# Antibody Fv design against a Pontibacillus sigma factor

The target is a sigma-70 family RNA polymerase sigma factor from Pontibacillus.

Target sequence: MELSSQQLNKIIQDERAKETFIEQLIKEYHQSITRLAFTYVKDQPLAEEVTQDVFLTCFHKIESFRNDSSIKTWLYRITINKSKDQLRKQKFIDLLPFQPDETIKK

Starting Fv, numbered sequentially along each chain: VH: QVQLQQSGAELMKPGASVKISCKATGYSGTTYVFEWVKQRPGHGLEWIGEIVVKFGLTHYNEKFKGKATFTADKSSNTAYMQLSSLTSEDSAVYYCARSRRSSGRGILYWGQGTSVTVSS VL: DIKMTQSPSSMYASLGERVTITCKASQDDNNALNWFQQKPGKSPKTLIYRTSRLFDGVPSRFSGSGSGQDYSLTISSLEYEDMGIYYCLQKYNNTRTFGSGTKLEIK

Predicted complex (target, then binder):
């Protein structure tokens, strides 16, 4: 899906046009974005969390899209960045100490 | 203008769940973004998260994942927050809020707050 | 992660005095900072959005400025009704972070 300069100007000026376009993006890209996120996080719930964050980011930032690249390329770059953010969170969690205190088990 | 009416005060027991409602009136016809904010007595404001109602998009502050759950009813312009496994640390006033435009430009309108008290 | 360093934490000022409250973000806010006032027992009230824009009905003695990581709220001439707690709010990477608050009291 490509975004014309006329369509981008309409999105900037009209909140309903923005909402319609975002709805179309979610419908078209949700599955591919989720699959891309999964290749990084290797966990379906985390991939879905990334997907939510991608479209939330798109909702807030589409007005600043500069048409320097396709909308698909832009969405995929957001997805990669958000997936890497999620990996850093997961890596930190994985480094937390295991709860091995055998005196508590009693 | 936009007004946010929240449900009334709740007195809860530890371990229970509570659901707070926030109804928007003065409807603008745009996508609703509801923000949820916590304030304990004598403490500052703490952002819980947001829901974009039209798209079902949610984002939670990491601290509140597993504690708070957002839902909404599009037809009544009402957002809900459920708090689970209540403890005394959940005793607070909870605010809903929203912006006039959903472009992420900040919180403009505030609900009156809902007091939740969790008995020890 | 964003940290919001708000200062001062509290202050006393005289009627008619110019008051400035600051917020420093650990990340560039991209011109999205909000300011709020909260009076005892009341919900917060929006003063400023997008760094410098006055919300409807807010007196013109309030102003906001800043860019990058450094932002301020100024009250040009303090009035008795301006007593309360002031908060900034930044949004970065879809996460909102409040400043710790500034309690403003009148001598």
């Amino acid at each position: 899906m490509e975004l014309s300069s006329q369509q981008l100007n309409k999105i900037i000026q009209d909140e309903r046009a923005k909402e319609t376009f975002i709805e179309q993006l979610i419908k078209e890209y949700h599955q591919s974005i989720t699959r891309l996120a999964f290749t990084y996080v290797k966990d379906q719930p985390l991939a879905e969390e990334v997907t939510q964050d991608v479209f939330l980011t798109c909702f807030h930032k589409i007005e600043s899209f500069r048409n320097d690249s396709s909308i698909k390329t832009w969405l995929y770059r957001i997805t990669i960045n958000k997936s890497k953010d999620q990996l850093r969170k997961q890596k930190f969690i994985d480094l937390l100490p295991f709860q091995p205190d055998e005196t508590i088990k009693k | 203008q936009v007004q946010l009416q929240q449900s009334g005060a709740e007195l809860m027991k530890p371990g229970a769940s509570v659901k707070i409602s926030c109804k928007a009136t003065g409807y603008s016809g745009t996508t609703y973004v509801f923000e949820w904010v916590k304030q304990r007595p004598g403490h500052g404001l703490e952002w819980i998260g947001e829901i974009v109602v039209k798209f079902g998009l949610t984002h939670y502050n990491e601290k509140f994942k597993g504690k708070a759950t957002f839902t909404a009813d599009k037809s009544s312009n009402t957002a809900y927050m459920q708090l689970s496994s209540l403890t005394s640390e959940d005793s607070a006033v909870y605010y809903c809020a929203r912006s006039r435009r959903s472009s992420g430009r900040g919180i403009l309108y505030w609900g009156q707050g809902t007091s939740v008290t969790v008995s020890s | 992660d964003i940290k919001m360093t708000q200062s001062p934490s509290s202050m006393y000022a005289s009627l008619g005095e110019r008051v400035t409250i600051t917020c420093k973000a650990s990340q560039d806010d991209n011109n999205a900072l909000n300011w709020f006032q909260q009076k005892p027992g009341k919900s917060p009230k929006t003063l400023i959005y997008r760094t410098s824009r006055l919300f409807d009905g807010v007196p013109s003695r309030f102003s906001g400025s800043g860019s990058g990581q450094d932002y301020s709220l100024t009250i040009s001439s303090l009035e008795y009704e301006d007593m309360g707690i002031y908060y900034c709010l930044q949004k970065y990477n879809n996460t909102r972070t409040f400043g710790s608050g500034t309690k403003l009291e009148i001598k």

All structures here are computed models, and the binding outcomes drawn from them are predictions rather than measurements.

## 1. VH V52F and VL N94Y

In the starting design, the first parent, VH V52 rests against target F59. VL N94 hydrogen-bonds to target D53 and T57 and touches L56. Making both residues aromatic is expected to hurt. The variant cannot be placed reliably on the target, so crowding by either ring is only a possible explanation.

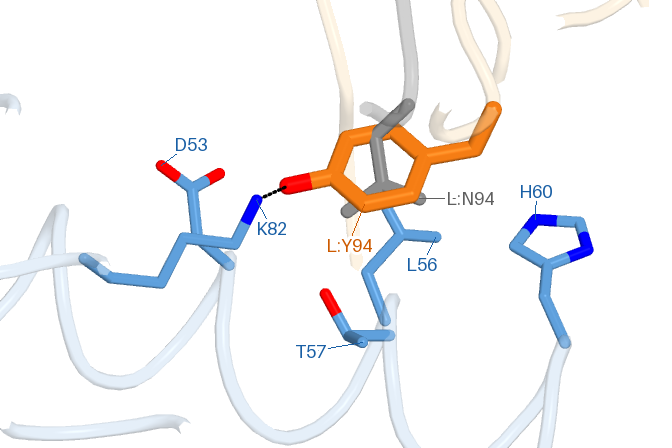
VL N94Y near target D53, L56 and T57, with the old side chain gray, the new one orange and target residues blue. Dashes in these pictures mark polar contacts in a single prediction; the description keeps to bonds found in a majority of the models.

## 2. VH E50S and VH L57S

VH E50 hydrogen-bonds to target H60 and touches L56, while VH L57 lies against target Q52, F55 and L56. With serine at both CDR-H2 positions, the variant ranks worse than the parent. Its binding mode is uncertain, but serine is probably too short to maintain the contacts at one or both sites.

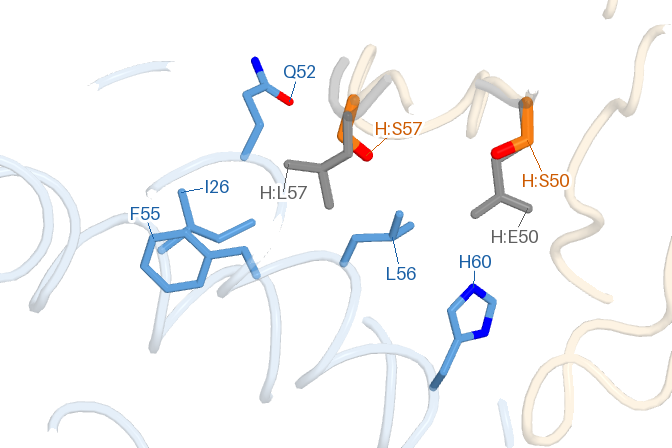
VH E50S and L57S, overlaid on the parent's pose, near target Q52, F55, L56 and H60.

## 3. VH F55V and VH G104I

The ring of VH F55 sits among target helix residues E19, I22, E23, I26 and F59. VH G104, in CDR-H3, makes no consistent contact. This pair of substitutions is predicted to bind more weakly, and no dependable complex emerges. Valine may cover too little of the largely nonpolar patch, though replacing glycine could also disturb CDR-H3.

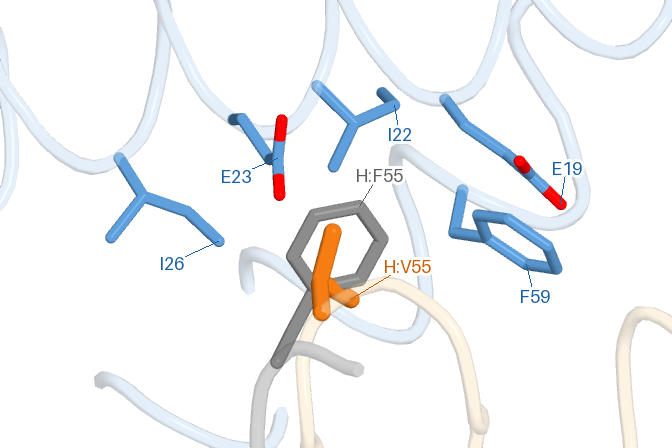
VH F55V among target E19, I22, E23, I26 and F59.

## 4. VH F55I and VH T58S

VH F55 covers the patch around target I22 and I26, and VH T58 hydrogen-bonds through its backbone to target Q52. The variant is expected to be a weaker binder. Its contacts are unresolved. Serine could in principle keep a backbone bond, which makes loss of the ring the likelier cause, but the two effects are not separated.

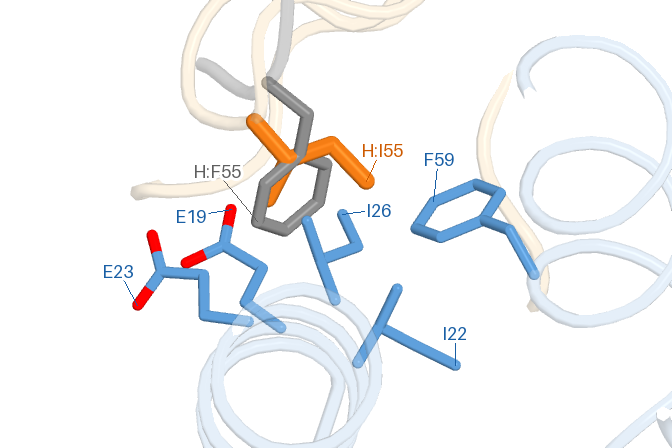
VH F55I beside target E19, I22, E23, I26 and F59.

## 5. VH F55V and VL N94D

These substitutions replace the VH ring touching target I22, I26 and F59 and the VL amide bonded to target D53 and T57. The result ranks worse, with no trustworthy placement. Valine offers less surface than phenylalanine, and aspartate would bring a negative charge beside target D53. Either could be responsible.

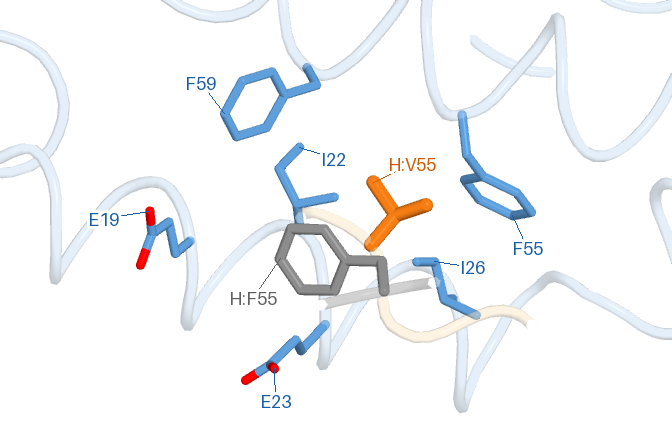
VH F55V near target I22, I26, F59 and the target's own F55.

## 6. VH T31S and VH S102F

VH T31 touches target E19 and hydrogen-bonds to it through both backbone and side chain. VH S102 only grazes target E15, K18, F59 and H60. Together the substitutions are expected to hurt. The modeled complex is too uncertain to show why, although phenylalanine may need more room than this part of CDR-H3 has.

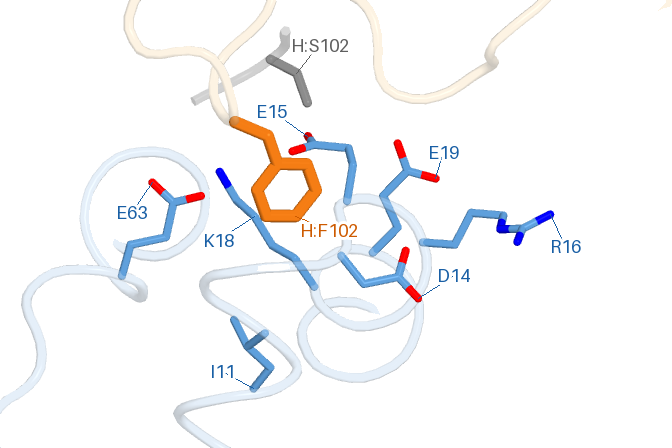
VH S102F, overlaid on the parent's pose, near target E15, K18, E19 and E63.

## 7. VH T31V and VH G104S

VH T31 hydrogen-bonds to target E19, whereas VH G104 has no regular partner. The variant ranks about the same as the parent, which is kept. Neither new residue holds a steady contact, and VL K91 no longer rests against target H60. The bonds from VH T31 to target E19 therefore seem dispensable in this parent, unless the serine compensates indirectly.

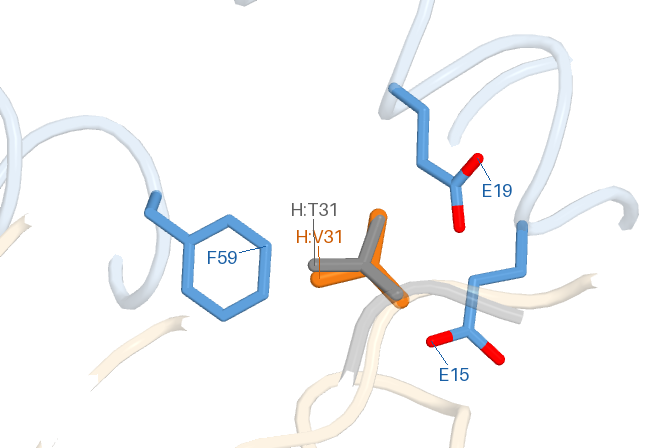
VH T31V near target E15, E19 and F59.

## 8. VH F55M and VH L57Y

VH F55 and L57 cover neighboring surfaces, the first around target I22, I26 and F59 and the second at target Q52, F55 and L56. The prediction is for weaker binding, without a settled geometry. Methionine lacks the flat, rigid face of phenylalanine, and tyrosine is bulkier and more polar than leucine, so either may fit poorly.

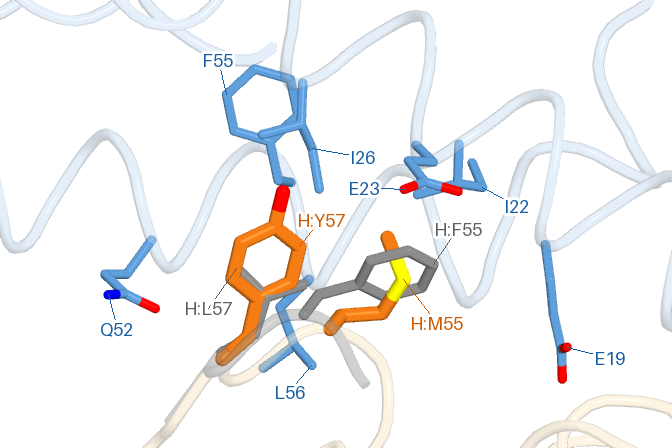
VH F55M and L57Y, overlaid on the parent's pose, near target I22, I26, Q52, F55 and L56.

## 9. VH V52F and VL N93A

VH V52 touches target F59, and VL N93 hydrogen-bonds to target K82. This variant ranks worse and gives no reliable contacts to inspect. Both variants carrying VH V52F lose ground, which suggests limited space beside target F59. Each has a second substitution, however, and here alanine also removes a hydrogen-bonding side chain.

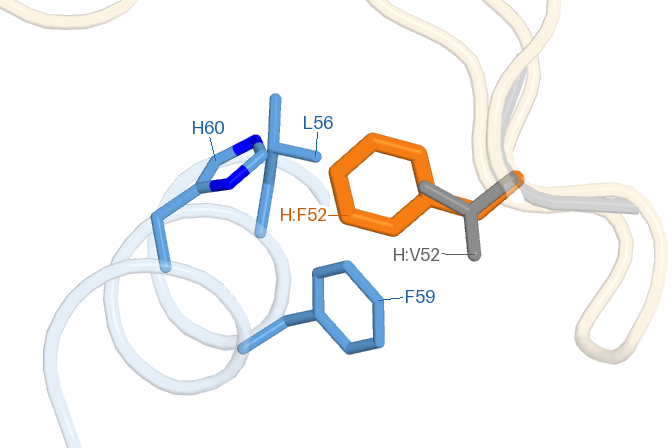
VH V52F, overlaid on the parent's pose, near target L56, F59 and H60.

## 10. VL N94L

VL N94 hydrogen-bonds to the backbone and side chain of target D53 and to T57, and it touches L56. With leucine as the only change, the Fv is predicted to bind more tightly and becomes the parent.

VL L94 lies against target D53 and L56, and VH H59 gains a hydrogen bond to target D53. Nonpolar contact appears to be worth more here than the amide's bonds, perhaps because the histidine supplies a new polar partner. Leucine also avoids the bulk of tyrosine and the charge of aspartate, both tried earlier in pairs.

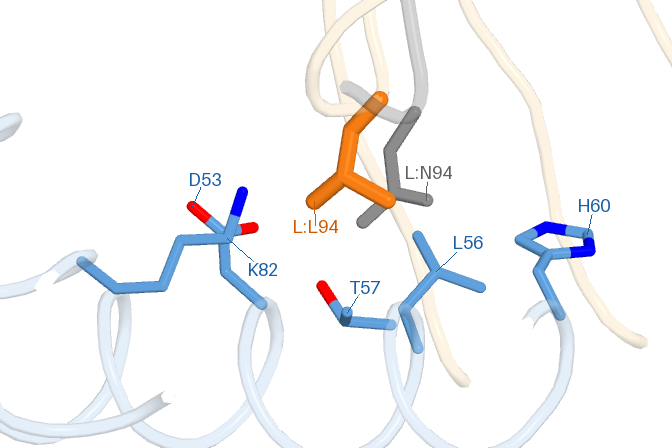
VL N94L beside target D53, L56 and T57.

## 11. VH K54R and VL N93D

In the new parent, VH K54 forms a salt bridge with target E19, and VL N93 hydrogen-bonds to target K82 and D85. The variant ranks better, and both substitutions are carried forward.

VH R54 lies along target E19 and bridges to both E19 and E23, as its broad guanidinium group allows. VL D93 forms a salt bridge with target K82, though it sits near the like-charged D85. Elsewhere, VH R105 comes into contact with target H60. Better charge pairing is the likely reason, but neither substitution can be credited alone.

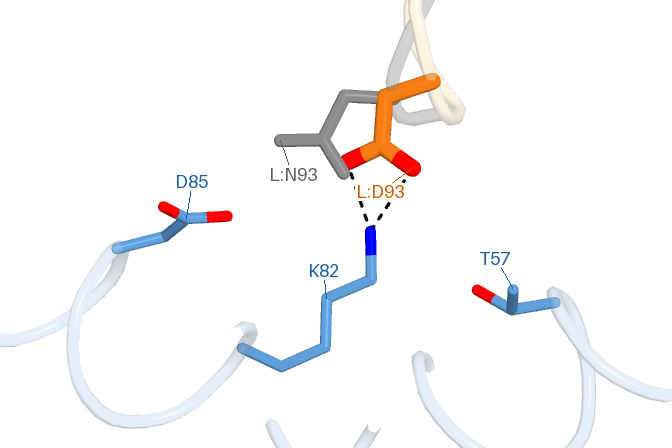
VL N93D near target T57, K82 and D85.

## 12. VH F55Y

VH F55 still nestles among target E19, I22, E23, I26 and F59, and tyrosine adds only a hydroxyl. The variant is expected to be a far weaker binder, so the parent stays. No clear binding mode emerges, but this single substitution shows how sensitive the position is. The hydroxyl may be costly to fit or bury in a snug, mostly nonpolar site.

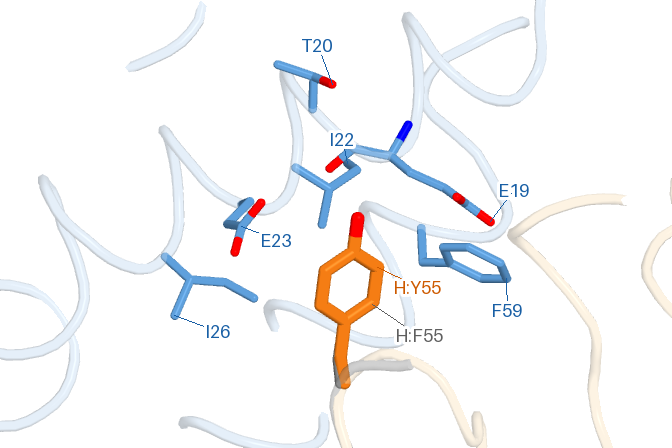
VH F55Y, overlaid on the parent's pose, among target E19, I22, E23, I26 and F59.

## 13. VH T30D and VH R100N

VH T30 only brushes target E19 in this parent, and VH R100 has no lasting contact with the target. The pair ranks far better, and this variant becomes the parent.

The new residues' own contacts do not explain the gain: VH D30 sits near the like-charged target E15, and VH N100 has no steady partner. Nearby, VH T31 shifts its backbone hydrogen bond from target E19 to E15 and also engages E15 with its side chain, while VH R101 stops resting against that residue. One or both substitutions may act indirectly, by changing how CDR-H1 and CDR-H3 settle on the target.

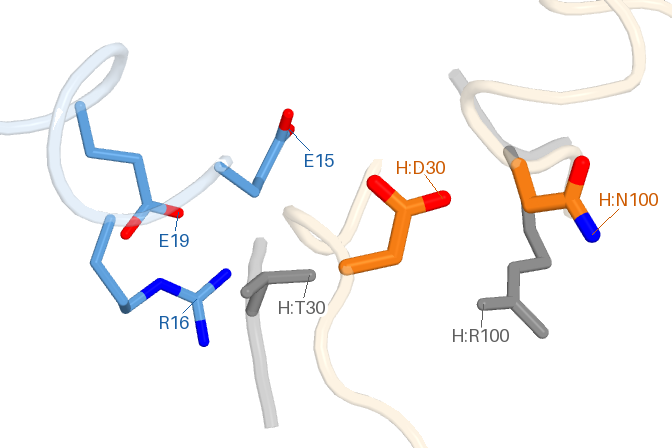
VH T30D and R100N with target E15, R16 and E19.

## 14. VH D30T and VH F55Y

VH D30, near target E15, reverts to threonine, and VH F55, in the patch around target I22 and I26, becomes tyrosine. The variant is predicted to bind far more weakly and is dropped.

VH Y55 keeps the ring's contacts and adds a hydrogen bond to the backbone of target E19. VH T30 touches target E15, the VH T31 backbone bond returns to target E19, and VH R101 loses its bonds to the backbone of target I11 and I12. Since VH F55Y alone ranks far worse in variant 12, it may explain much of the loss despite its new bond. The separate value of VH D30 remains unknown.

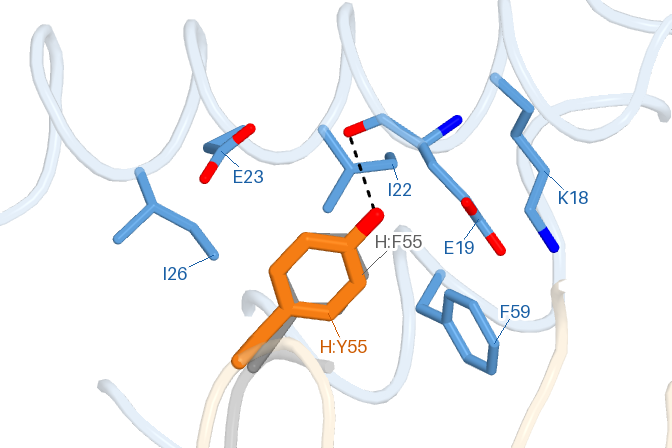
VH F55Y near target K18, E19, I22, E23, I26 and F59.

## 15. VH E50S

VH E50 reaches across target L56 and hydrogen-bonds to H60. Shortening it to serine is expected to hurt greatly, and the parent is retained. VH S50 makes no consistent contact. VH T31 also loses close packing with target E15, as does VH R101 with target I12 and E63. The glutamate's length and carboxylate probably help seat the wider interface.

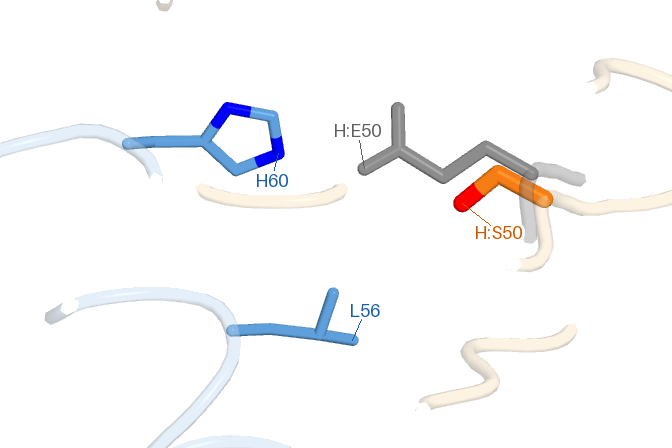
VH E50S near target L56 and H60.

## What the predictions favor

The best design is variant 13, which ranks far better than the start. It carries VH T30D, K54R and R100N with VL N93D and N94L.

Final Fv: VH: QVQLQQSGAELMKPGASVKISCKATGYSGDTYVFEWVKQRPGHGLEWIGEIVVRFGLTHYNEKFKGKATFTADKSSNTAYMQLSSLTSEDSAVYYCARSNRSSGRGILYWGQGTSVTVSS VL: DIKMTQSPSSMYASLGERVTITCKASQDDNNALNWFQQKPGKSPKTLIYRTSRLFDGVPSRFSGSGSGQDYSLTISSLEYEDMGIYYCLQKYDLTRTFGSGTKLEIK

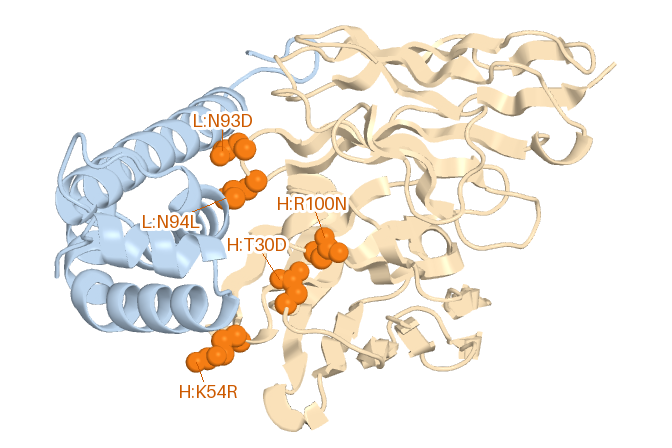
The final complex, with the target pale blue, the binder pale orange and side chains that differ from the start as orange spheres.

The predictions favor a nonpolar center built on CDR-H2. Phenylalanine at VH 55 covers target I22, I26 and F59, valines at VH 33 and 52 meet target F59, and leucines at VH 57 and VL 94 meet target L56. Beside them, a long acidic side chain at VH 50 reaches target H60. Single substitutions support VH F55, VH E50 and VL L94 most directly.

Around this center, the models favor mostly complementary charges: VH R54 for target E19 and E23, VH R101 for target E15 and E63, VH R105 for target E15, and VL D93 for target K82. VH D30 and N100 are favored as a pair, apparently for indirect reasons.

The clearest things to avoid are tyrosine at VH 55 and serine at VH 50. With less certainty, because the evidence comes from paired substitutions, the predictions also disfavor nonaromatic residues at VH 55, serine or tyrosine at VH 57, phenylalanine at VH 52 or 102, and tyrosine or aspartate at VL 94.